# Engineering an antibody Fv against a YolD-like protein

The target is a bacterial YolD-like family protein: MERPVLSEEQFAEFEFVISSAVSEDMPLFFELYDDGFIREVSGRVVYVDHLRKEFRVKDNRGDTNFVKFADILNVKNAPSG

The starting Fv, numbered sequentially along each chain, is: VH: QVQLQESGPGLVAPSQSLSITCTVSGFSLTDYIVNWVRQPPGKGLEWLGMIFDDGSTDYNSALKSRLSISKDNSKSQVFLKMNSLHTDDTARYYCARLLLIFLRYWGQGTTVTVSS VL: DIVLTQSPASLSASVGETVTITCRASGNIDNILAWYQQKQGKSPQLLVYYAKILEDGVPSRFSGSGSGTQYSLKINSLQPDDFGSYYCQHEYDGTITFGGGTKLEIK

The two are predicted to dock like this:
Amino acid sequence: MERPVLSEEQFAEFEFVISSAVSEDMPLFFELYDDGFIREVSGRVVYVDHLRKEFRVKDNRGDTNFVKFADILNVKNAPSG
Amino acid sequence: QVQLQESGPGLVAPSQSLSITCTVSGFSLTDYIVNWVRQPPGKGLEWLGMIFDDGSTDYNSALKSRLSISKDNSKSQVFLKMNSLHTDDTARYYCARLLLIFLRYWGQGTTVTVSS
Amino acid sequence: DIVLTQSPASLSASVGETVTITCRASGNIDNILAWYQQKQGKSPQLLVYYAKILEDGVPSRFSGSGSGTQYSLKINSLQPDDFGSYYCQHEYDGTITFGGGTKLEIK
Repeated sequence: MERPVLSEEQFAEFEFVISSAVSEDMPLFFELYDDGFIREVSGRVVYVDHLRKEFRVKDNRGDTNFVKFADILNVKNAPSG
Repeated sequence: QVQLQESGPGLVAPSQSLSITCTVSGFSLTDYIVNWVRQPPGKGLEWLGMIFDDGSTDYNSALKSRLSISKDNSKSQVFLKMNSLHTDDTARYYCARLLLIFLRYWGQGTTVTVSS
Repeated sequence: DIVLTQSPASLSASVGETVTITCRASGNIDNILAWYQQKQGKSPQLLVYYAKILEDGVPSRFSGSGSGTQYSLKINSLQPDDFGSYYCQHEYDGTITFGGGTKLEIK
């Protein structure tokens, strides 16, 4: 698939969802563009690197995932677990 | 519930080293980032450094040559070491847990006096 | 590194007054800014993050505003519990920087 172009409104929605989940220490579910495919990451945001434009996301296995801002296609509150 | 508690020596002589322990509960150090901040009497807050979930560290560049932050994940302890103390290092020392890039949970702090 | 300059350094005000404290950054910080309250003898407490978002439990009489290099914390209808010191804070490339603080005293 080609990289979808997201609107400013969609990015504002993502910022709101991320901010709310972090405020409540709740996990998020990300859909990411990955070289023509959709990759999924679920976990808690533990750090934001504004220089590298990425989130550090810790999943429930304890593994660290780096989520680039530009790769986010969608984000929502993760299901429990 | 999230708690952080600092423990330090109280009084230390100049030129000696400072060691402070932050004991945490309610969360795992493998999952969160802890910062050190100090406050000289009557003065503002000064960030010292942080230790990431993976054990990597960032330091205040002005103090980096004298600072070391480490942790023991199994004991839920974060350690601050500062060498070559001056009287200007007299301060209340805090540990705090990061929320994104802001400090949501703070310990009560421990006062360290550097005096002959 | 970004330098944060708070003004005023100290301020006297009465209960019921509205006050505004400012934080000026040496370069654009894109709303990456927090405000903290520190009551006498206590630890700092997060009030506002990302310039405008109130931490849970913070009274709505507190509000953050600003953009670019100019940011403000406004406290409407001051209460006795609001007196203390206020700090702004920014993060850049793994480095946290605080403003110099504003001491808010009862008149």

All structures and outcomes here are computed predictions about the binding interface, not measurements.

## Design 1: VH Leu100Tyr and VL Asp56Glu

VH Leu100, in CDR-H3, rests against target Val22, Val45 and Val48. VL Asp56, in CDR-L2, grazes target Ser23 and Glu24.

The design scores below the starting Fv, which remains the running best. The tyrosine adds contacts with target Ile18, Ser19 and Phe55, while the glutamate finds no steady partner. More contact is not necessarily better: this valine patch may prefer a smaller, nonpolar side chain.

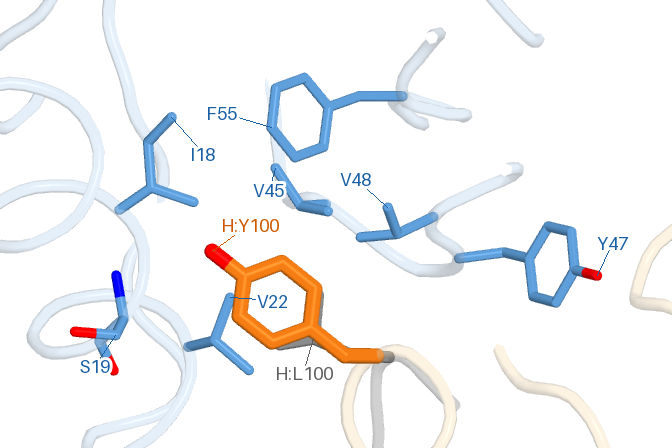
VH Leu100Tyr near target Val22, Val45 and Val48, with the old side chain gray, the new one orange and target residues blue. Throughout, dashed lines are the polar contacts of just the one model drawn; the text counts only contacts that most of the models share.

## Design 2: VH Tyr32Asp and VL Gly94Leu

VH Tyr32, in CDR-H1, hydrogen-bonds to target Asp25. VL Gly94, in CDR-L3, hardly reaches target Tyr47.

The modelled interface deteriorates, although the aspartate forms a salt bridge with target Arg44 and the leucine meets Tyr47. Placing a negative charge near target Asp25 may offset these gains.

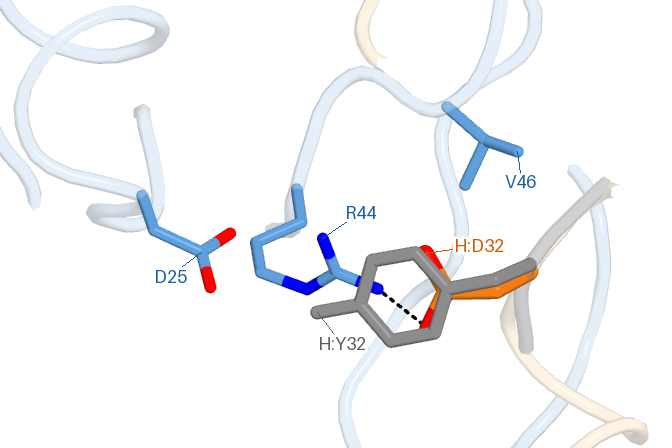
VH Tyr32Asp beside target Asp25 and Arg44.

## Design 3: VH Asp53Lys and VH Leu100Phe

VH Asp53, in CDR-H2, forms salt bridges with target Arg56 and Lys58 and a hydrogen bond with Thr64. Its charge is reversed, while VH Leu100, on the valine patch, becomes aromatic.

This design scores far below the running best, and the complex cannot be modelled reliably. Repulsion between lysine and the basic target pair is plausible, but neither swap is isolated.

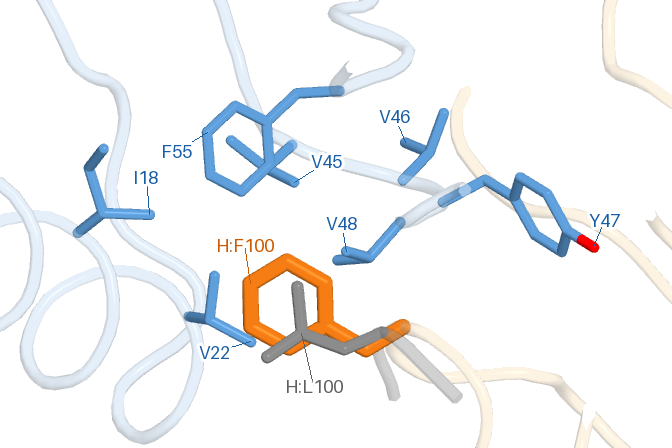
VH Leu100Phe among target Val22, Val45 and Val48.

## Design 4: VL Glu91Tyr and VL Asp93Ile

In CDR-L3, VL Glu91 hydrogen-bonds to target Tyr47, while VL Asp93 touches target Leu51 and pairs with Arg52.

The variant is expected to be a much weaker binder. No dependable binding arrangement emerges, perhaps because both acidic anchors disappear together.

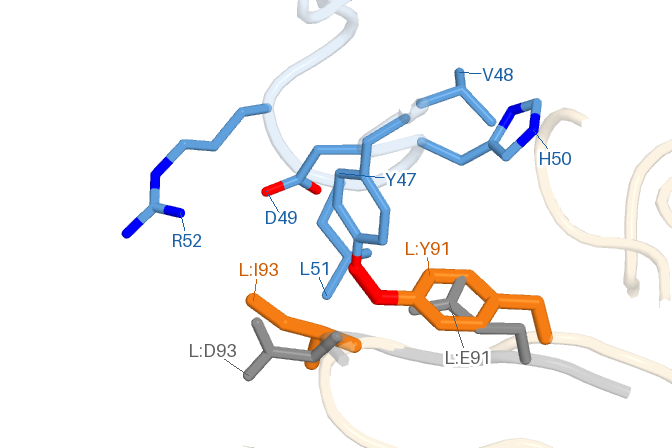
VL Glu91Tyr and Asp93Ile near target Tyr47, Leu51 and Arg52.

## Design 5: VL Ile32Gln and VL Tyr50Val

VL Ile32 in CDR-L1 and VL Tyr50 in CDR-L2 both lie against target His50, the tyrosine also hydrogen-bonding to it.

The pair scores far below the running best, with the Fv's placement uncertain. Valine has neither a ring nor a hydroxyl, and glutamine is polar, so the histidine probably loses its support.

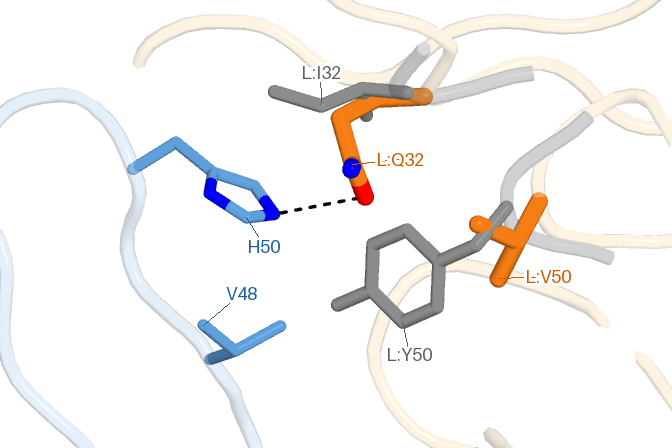
VL Ile32Gln and Tyr50Val near target Val48 and His50.

## Design 6: VH Asp53Tyr and VH Ile101Pro

VH Asp53 pairs with target Arg56 and Lys58, and VH Ile101 in CDR-H3 contacts target Tyr47 and Val48.

A much weaker binder is expected, and no trustworthy complex is obtained. Tyrosine cannot form the salt bridges, and proline may distort the loop.

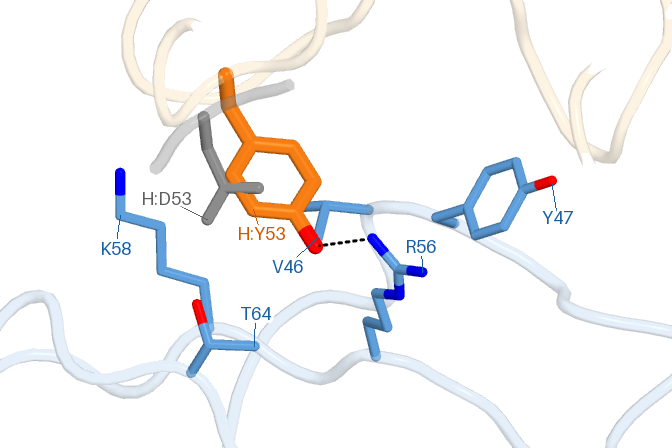
VH Asp53Tyr beside target Arg56, Lys58 and Thr64.

## Design 7: VH Leu100Asn and VL Ile32Val

VH Leu100, on the target's valine patch, becomes polar, and VL Ile32, against target His50, is shortened.

The modelled interface deteriorates. VL Val32 keeps its contact, while the asparagine hydrogen-bonds to the backbone of target Val48 but loses Val45. That bond may not repay the cost of burying an amide.

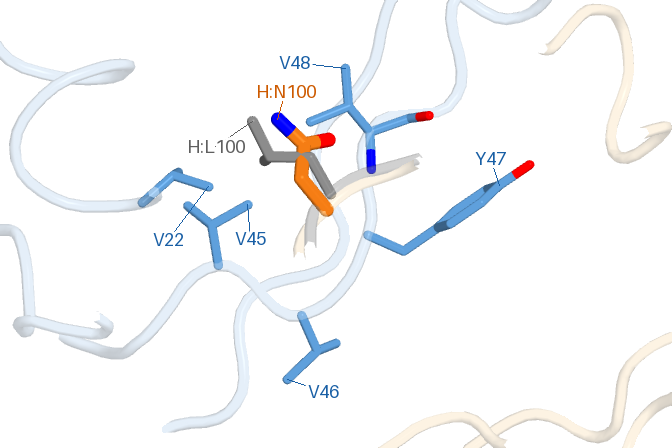
VH Leu100Asn near target Val22, Val45 and Val48.

## Design 8: VH Ile101Val and VL Ile53Arg

VH Ile101 sits against target Tyr47 and Val48. VL Ile53, in CDR-L2, only brushes target Ser19.

The modelled interface improves, and both swaps enter the running best. The valine keeps both partners and adds target His50, while the arginine reaches target Phe16. A closer central fit, a longer reach at the edge, or both may be responsible.

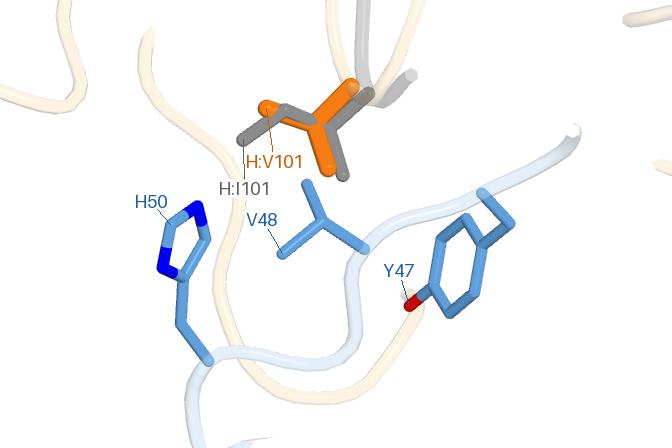
VH Ile101Val beside target Tyr47, Val48 and His50.

## Design 9: VH Tyr32Arg and VH Leu98Arg

VH Tyr32 now hydrogen-bonds to target Asp25 and Arg44. VH Leu98, in CDR-H3, leans on target Tyr47.

The design scores about level with the running best and is not kept. VH Arg32 pairs with Asp25 but approaches the like-charged Arg44, and VH Arg98 scarcely meets Tyr47. Salt bridges to target Arg56 also vanish, so gains and losses may cancel.

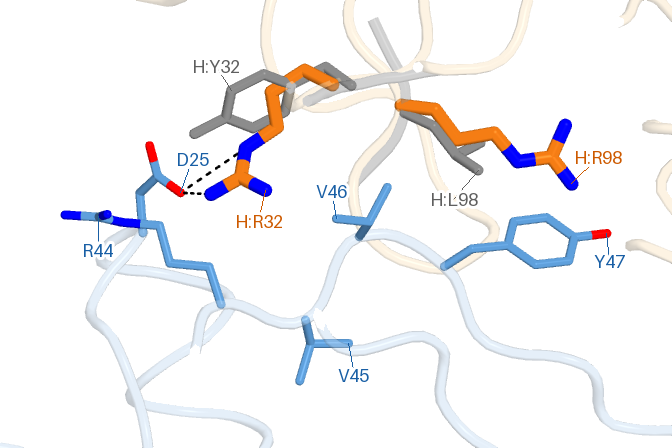
VH Tyr32Arg and Leu98Arg near target Asp25, Arg44 and Tyr47.

## Design 10: VH Asp31Ser and VL Glu55Met

VH Asp31, in CDR-H1, forms a salt bridge with target Arg44. VL Glu55, in CDR-L2, skims target Ser23.

Predicted binding is essentially unchanged, and the running best stands. Neither new residue makes much contact, which suggests that this salt bridge is dispensable.

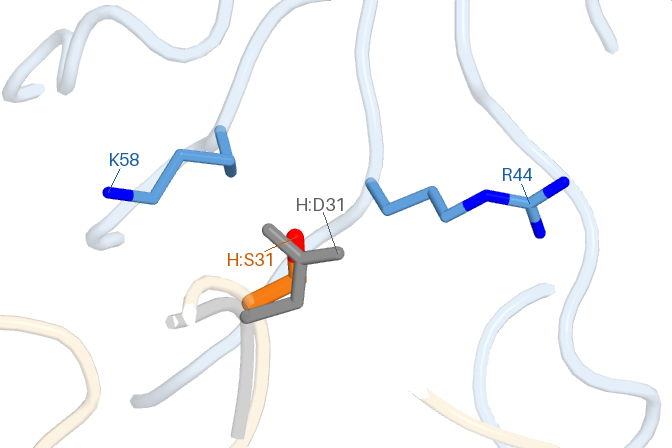
VH Asp31Ser near target Arg44 and Lys58.

## Design 11: VH Leu99Phe and VL Gly94His

VH Leu99, in CDR-H3, touches target Val22, and VL Gly94 now makes a backbone hydrogen bond to target Tyr47.

This design scores above the running best and replaces it. The phenylalanine covers target Val22 and Ser23, while the histidine keeps the backbone bond and rests against Tyr47. The rings probably help by extending existing contacts, though their shares are unknown.

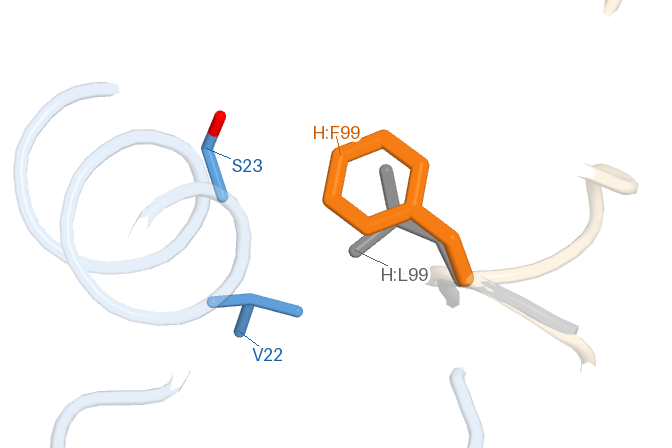
VH Leu99Phe beside target Val22 and Ser23.

## Design 12: VH Ile33Tyr and VH Asp54Gly

VH Ile33, in CDR-H1, contacts target Val46 and Tyr47. VH Asp54, in CDR-H2, pairs with target Arg56.

The modelled interface deteriorates sharply. The tyrosine hydrogen-bonds to Arg56, but glycine gives up the salt bridge, and VH Phe52 loses contact with both Tyr47 and Arg56. The new ring may be crowding it out.

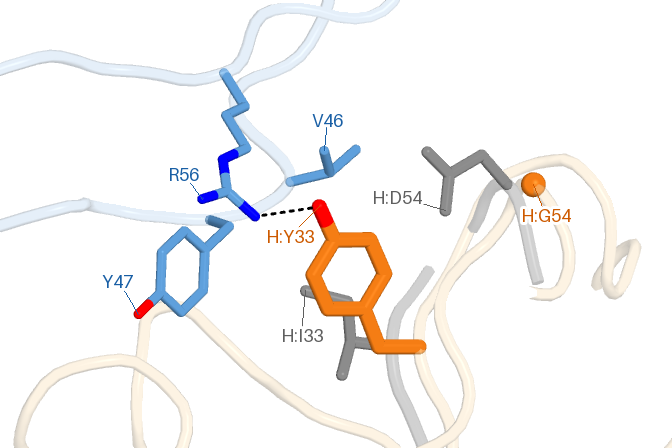
VH Ile33Tyr and Asp54Gly near target Val46, Tyr47 and Arg56.

## Design 13: VH Tyr32His and VL Ile32Asp

In the running best, VH Tyr32 only grazes target Asp25, Arg44 and Val46, while VL Ile32 lies against target His50.

The variant is expected to be a weaker binder. VH His32 makes little contact and VL Asp32 gains a hydrogen bond to His50, but VH Val101 loses target Tyr47. That loss, or partial burial of a charge, may outweigh the bond.

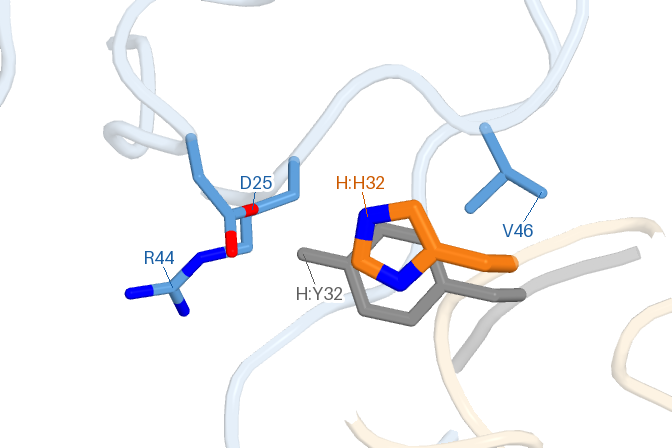
VH Tyr32His near target Asp25, Arg44 and Val46.

## Design 14: VH Leu98Ile and VH Leu100Met

VH Leu98 contacts target Tyr47, and VH Leu100 contacts target Val22 and Val48. Both swaps preserve hydrophobic character.

The design scores far below the running best. The new residues keep the same partners, so the contacts do not explain the drop. Precise side-chain shape may matter.

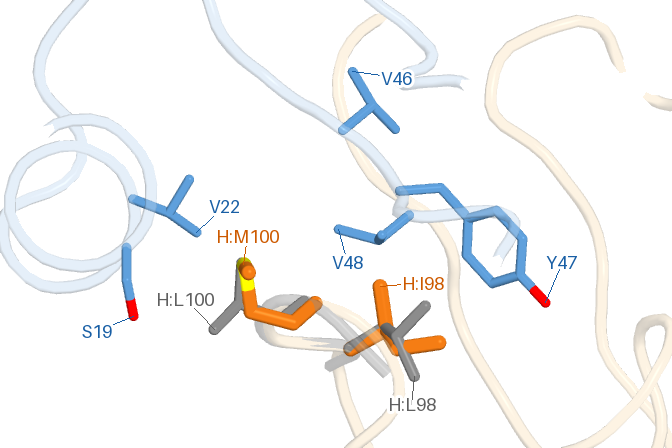
VH Leu98Ile and Leu100Met among target Val22, Tyr47 and Val48.

## Design 15: VL Tyr50Phe and VL Tyr92His

VL Tyr50 touches and hydrogen-bonds to target His50. VL Tyr92, in CDR-L3, rests on target Leu51.

Much weaker binding is predicted, with no reliable geometry for the complex. Either the missing hydroxyl or the smaller, more polar ring beside Leu51 could be the cause.

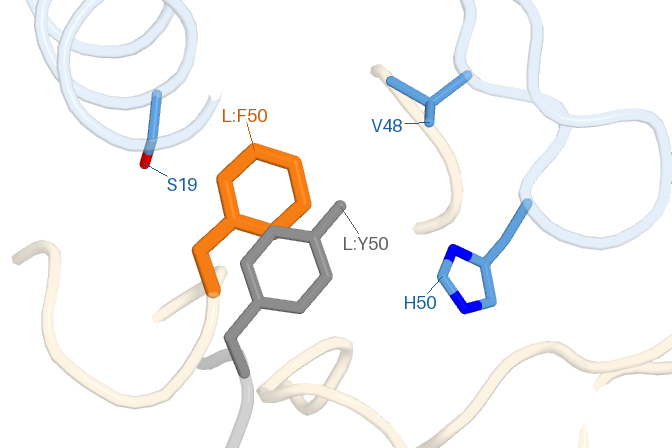
VL Tyr50Phe near target Ser19, Val48 and His50.

## Design 16: VH Ile33Val and VH Phe52Trp

VH Ile33 touches target Val46 and Tyr47, while VH Phe52, in CDR-H2, lies against target Tyr47 and Arg56.

The modelled interface improves, giving a new running best. Tryptophan keeps both partners, and valine withdraws to a slight contact with Val46. The smaller residue may make room for the broader ring, consistent with the crowding suspected in design 12.

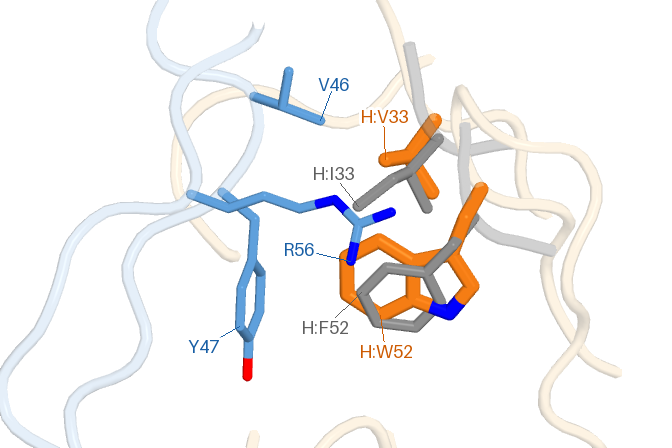
VH Ile33Val and Phe52Trp beside target Val46, Tyr47 and Arg56.

## Design 17: VH Leu98Arg and VH Phe99Arg

VH Leu98 leans on target Tyr47, and VH Phe99 covers target Val22 and Ser23.

The pair scores far below the running best, and the Fv cannot be placed with confidence. Because design 9 carries VH Leu98Arg without a net loss, the likelier cause is losing the phenylalanine or placing two positive charges side by side.

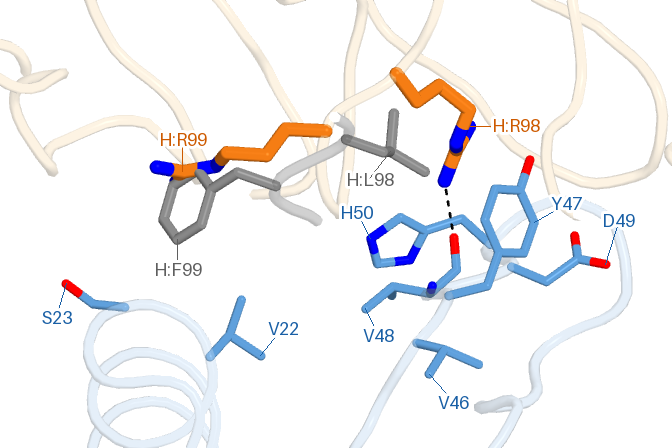
VH Leu98Arg and Phe99Arg near target Val22, Ser23 and Tyr47.

## The resulting Fv

Design 16 is the best overall and scores far above the starting Fv, with a confidently predicted interface. It carries VH Ile33Val, Phe52Trp, Leu99Phe and Ile101Val, together with VL Ile53Arg and Gly94His.

Its sequence is: VH: QVQLQESGPGLVAPSQSLSITCTVSGFSLTDYVVNWVRQPPGKGLEWLGMIWDDGSTDYNSALKSRLSISKDNSKSQVFLKMNSLHTDDTARYYCARLFLVFLRYWGQGTTVTVSS VL: DIVLTQSPASLSASVGETVTITCRASGNIDNILAWYQQKQGKSPQLLVYYAKRLEDGVPSRFSGSGSGTQYSLKINSLQPDDFGSYYCQHEYDHTITFGGGTKLEIK

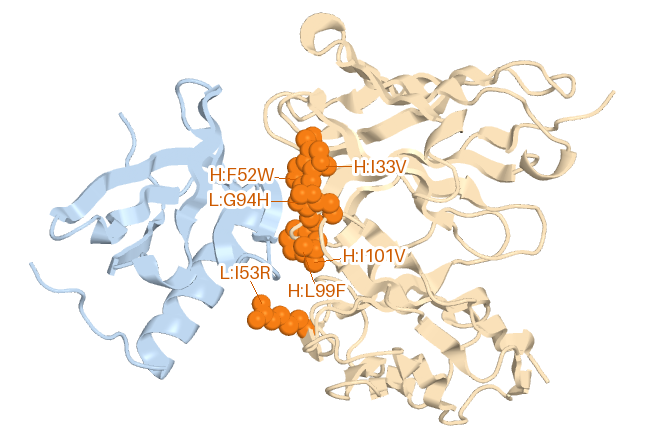
The final complex, with the target pale blue, the Fv pale orange and side chains that differ from the start as orange spheres.

## What this target wants from a binder

The predictions favor a nonpolar CDR-H3, with VH Leu98, Phe99, Leu100 and Val101 covering target Val22, Tyr47 and Val48. They also favor rings against Tyr47, supplied by VH Trp52 and VL His94, along with a small residue at VH position 33.

Around this center, the favored designs keep matched polar partners. VH Asp53 and Asp54 face target Arg56, with Asp53 also reaching Lys58. VL Glu91 bonds to target Tyr47, and VL Asp93 pairs with target Arg52. VL Ile32 and Tyr50 hold target His50, VL Tyr92 covers target Leu51, and VL Arg53 reaches target Ser19.

Since the swaps come in pairs, lessons about single positions remain inferences. Still, the predictions argue against stripping acids from CDR-H2 or CDR-L3, removing the VL Tyr50 hydroxyl, enlarging VH residue 33, or putting adjacent arginines at VH positions 98 and 99. They also favor keeping VH Leu100, since every design that replaces it scores below the running best, even when it adds contacts.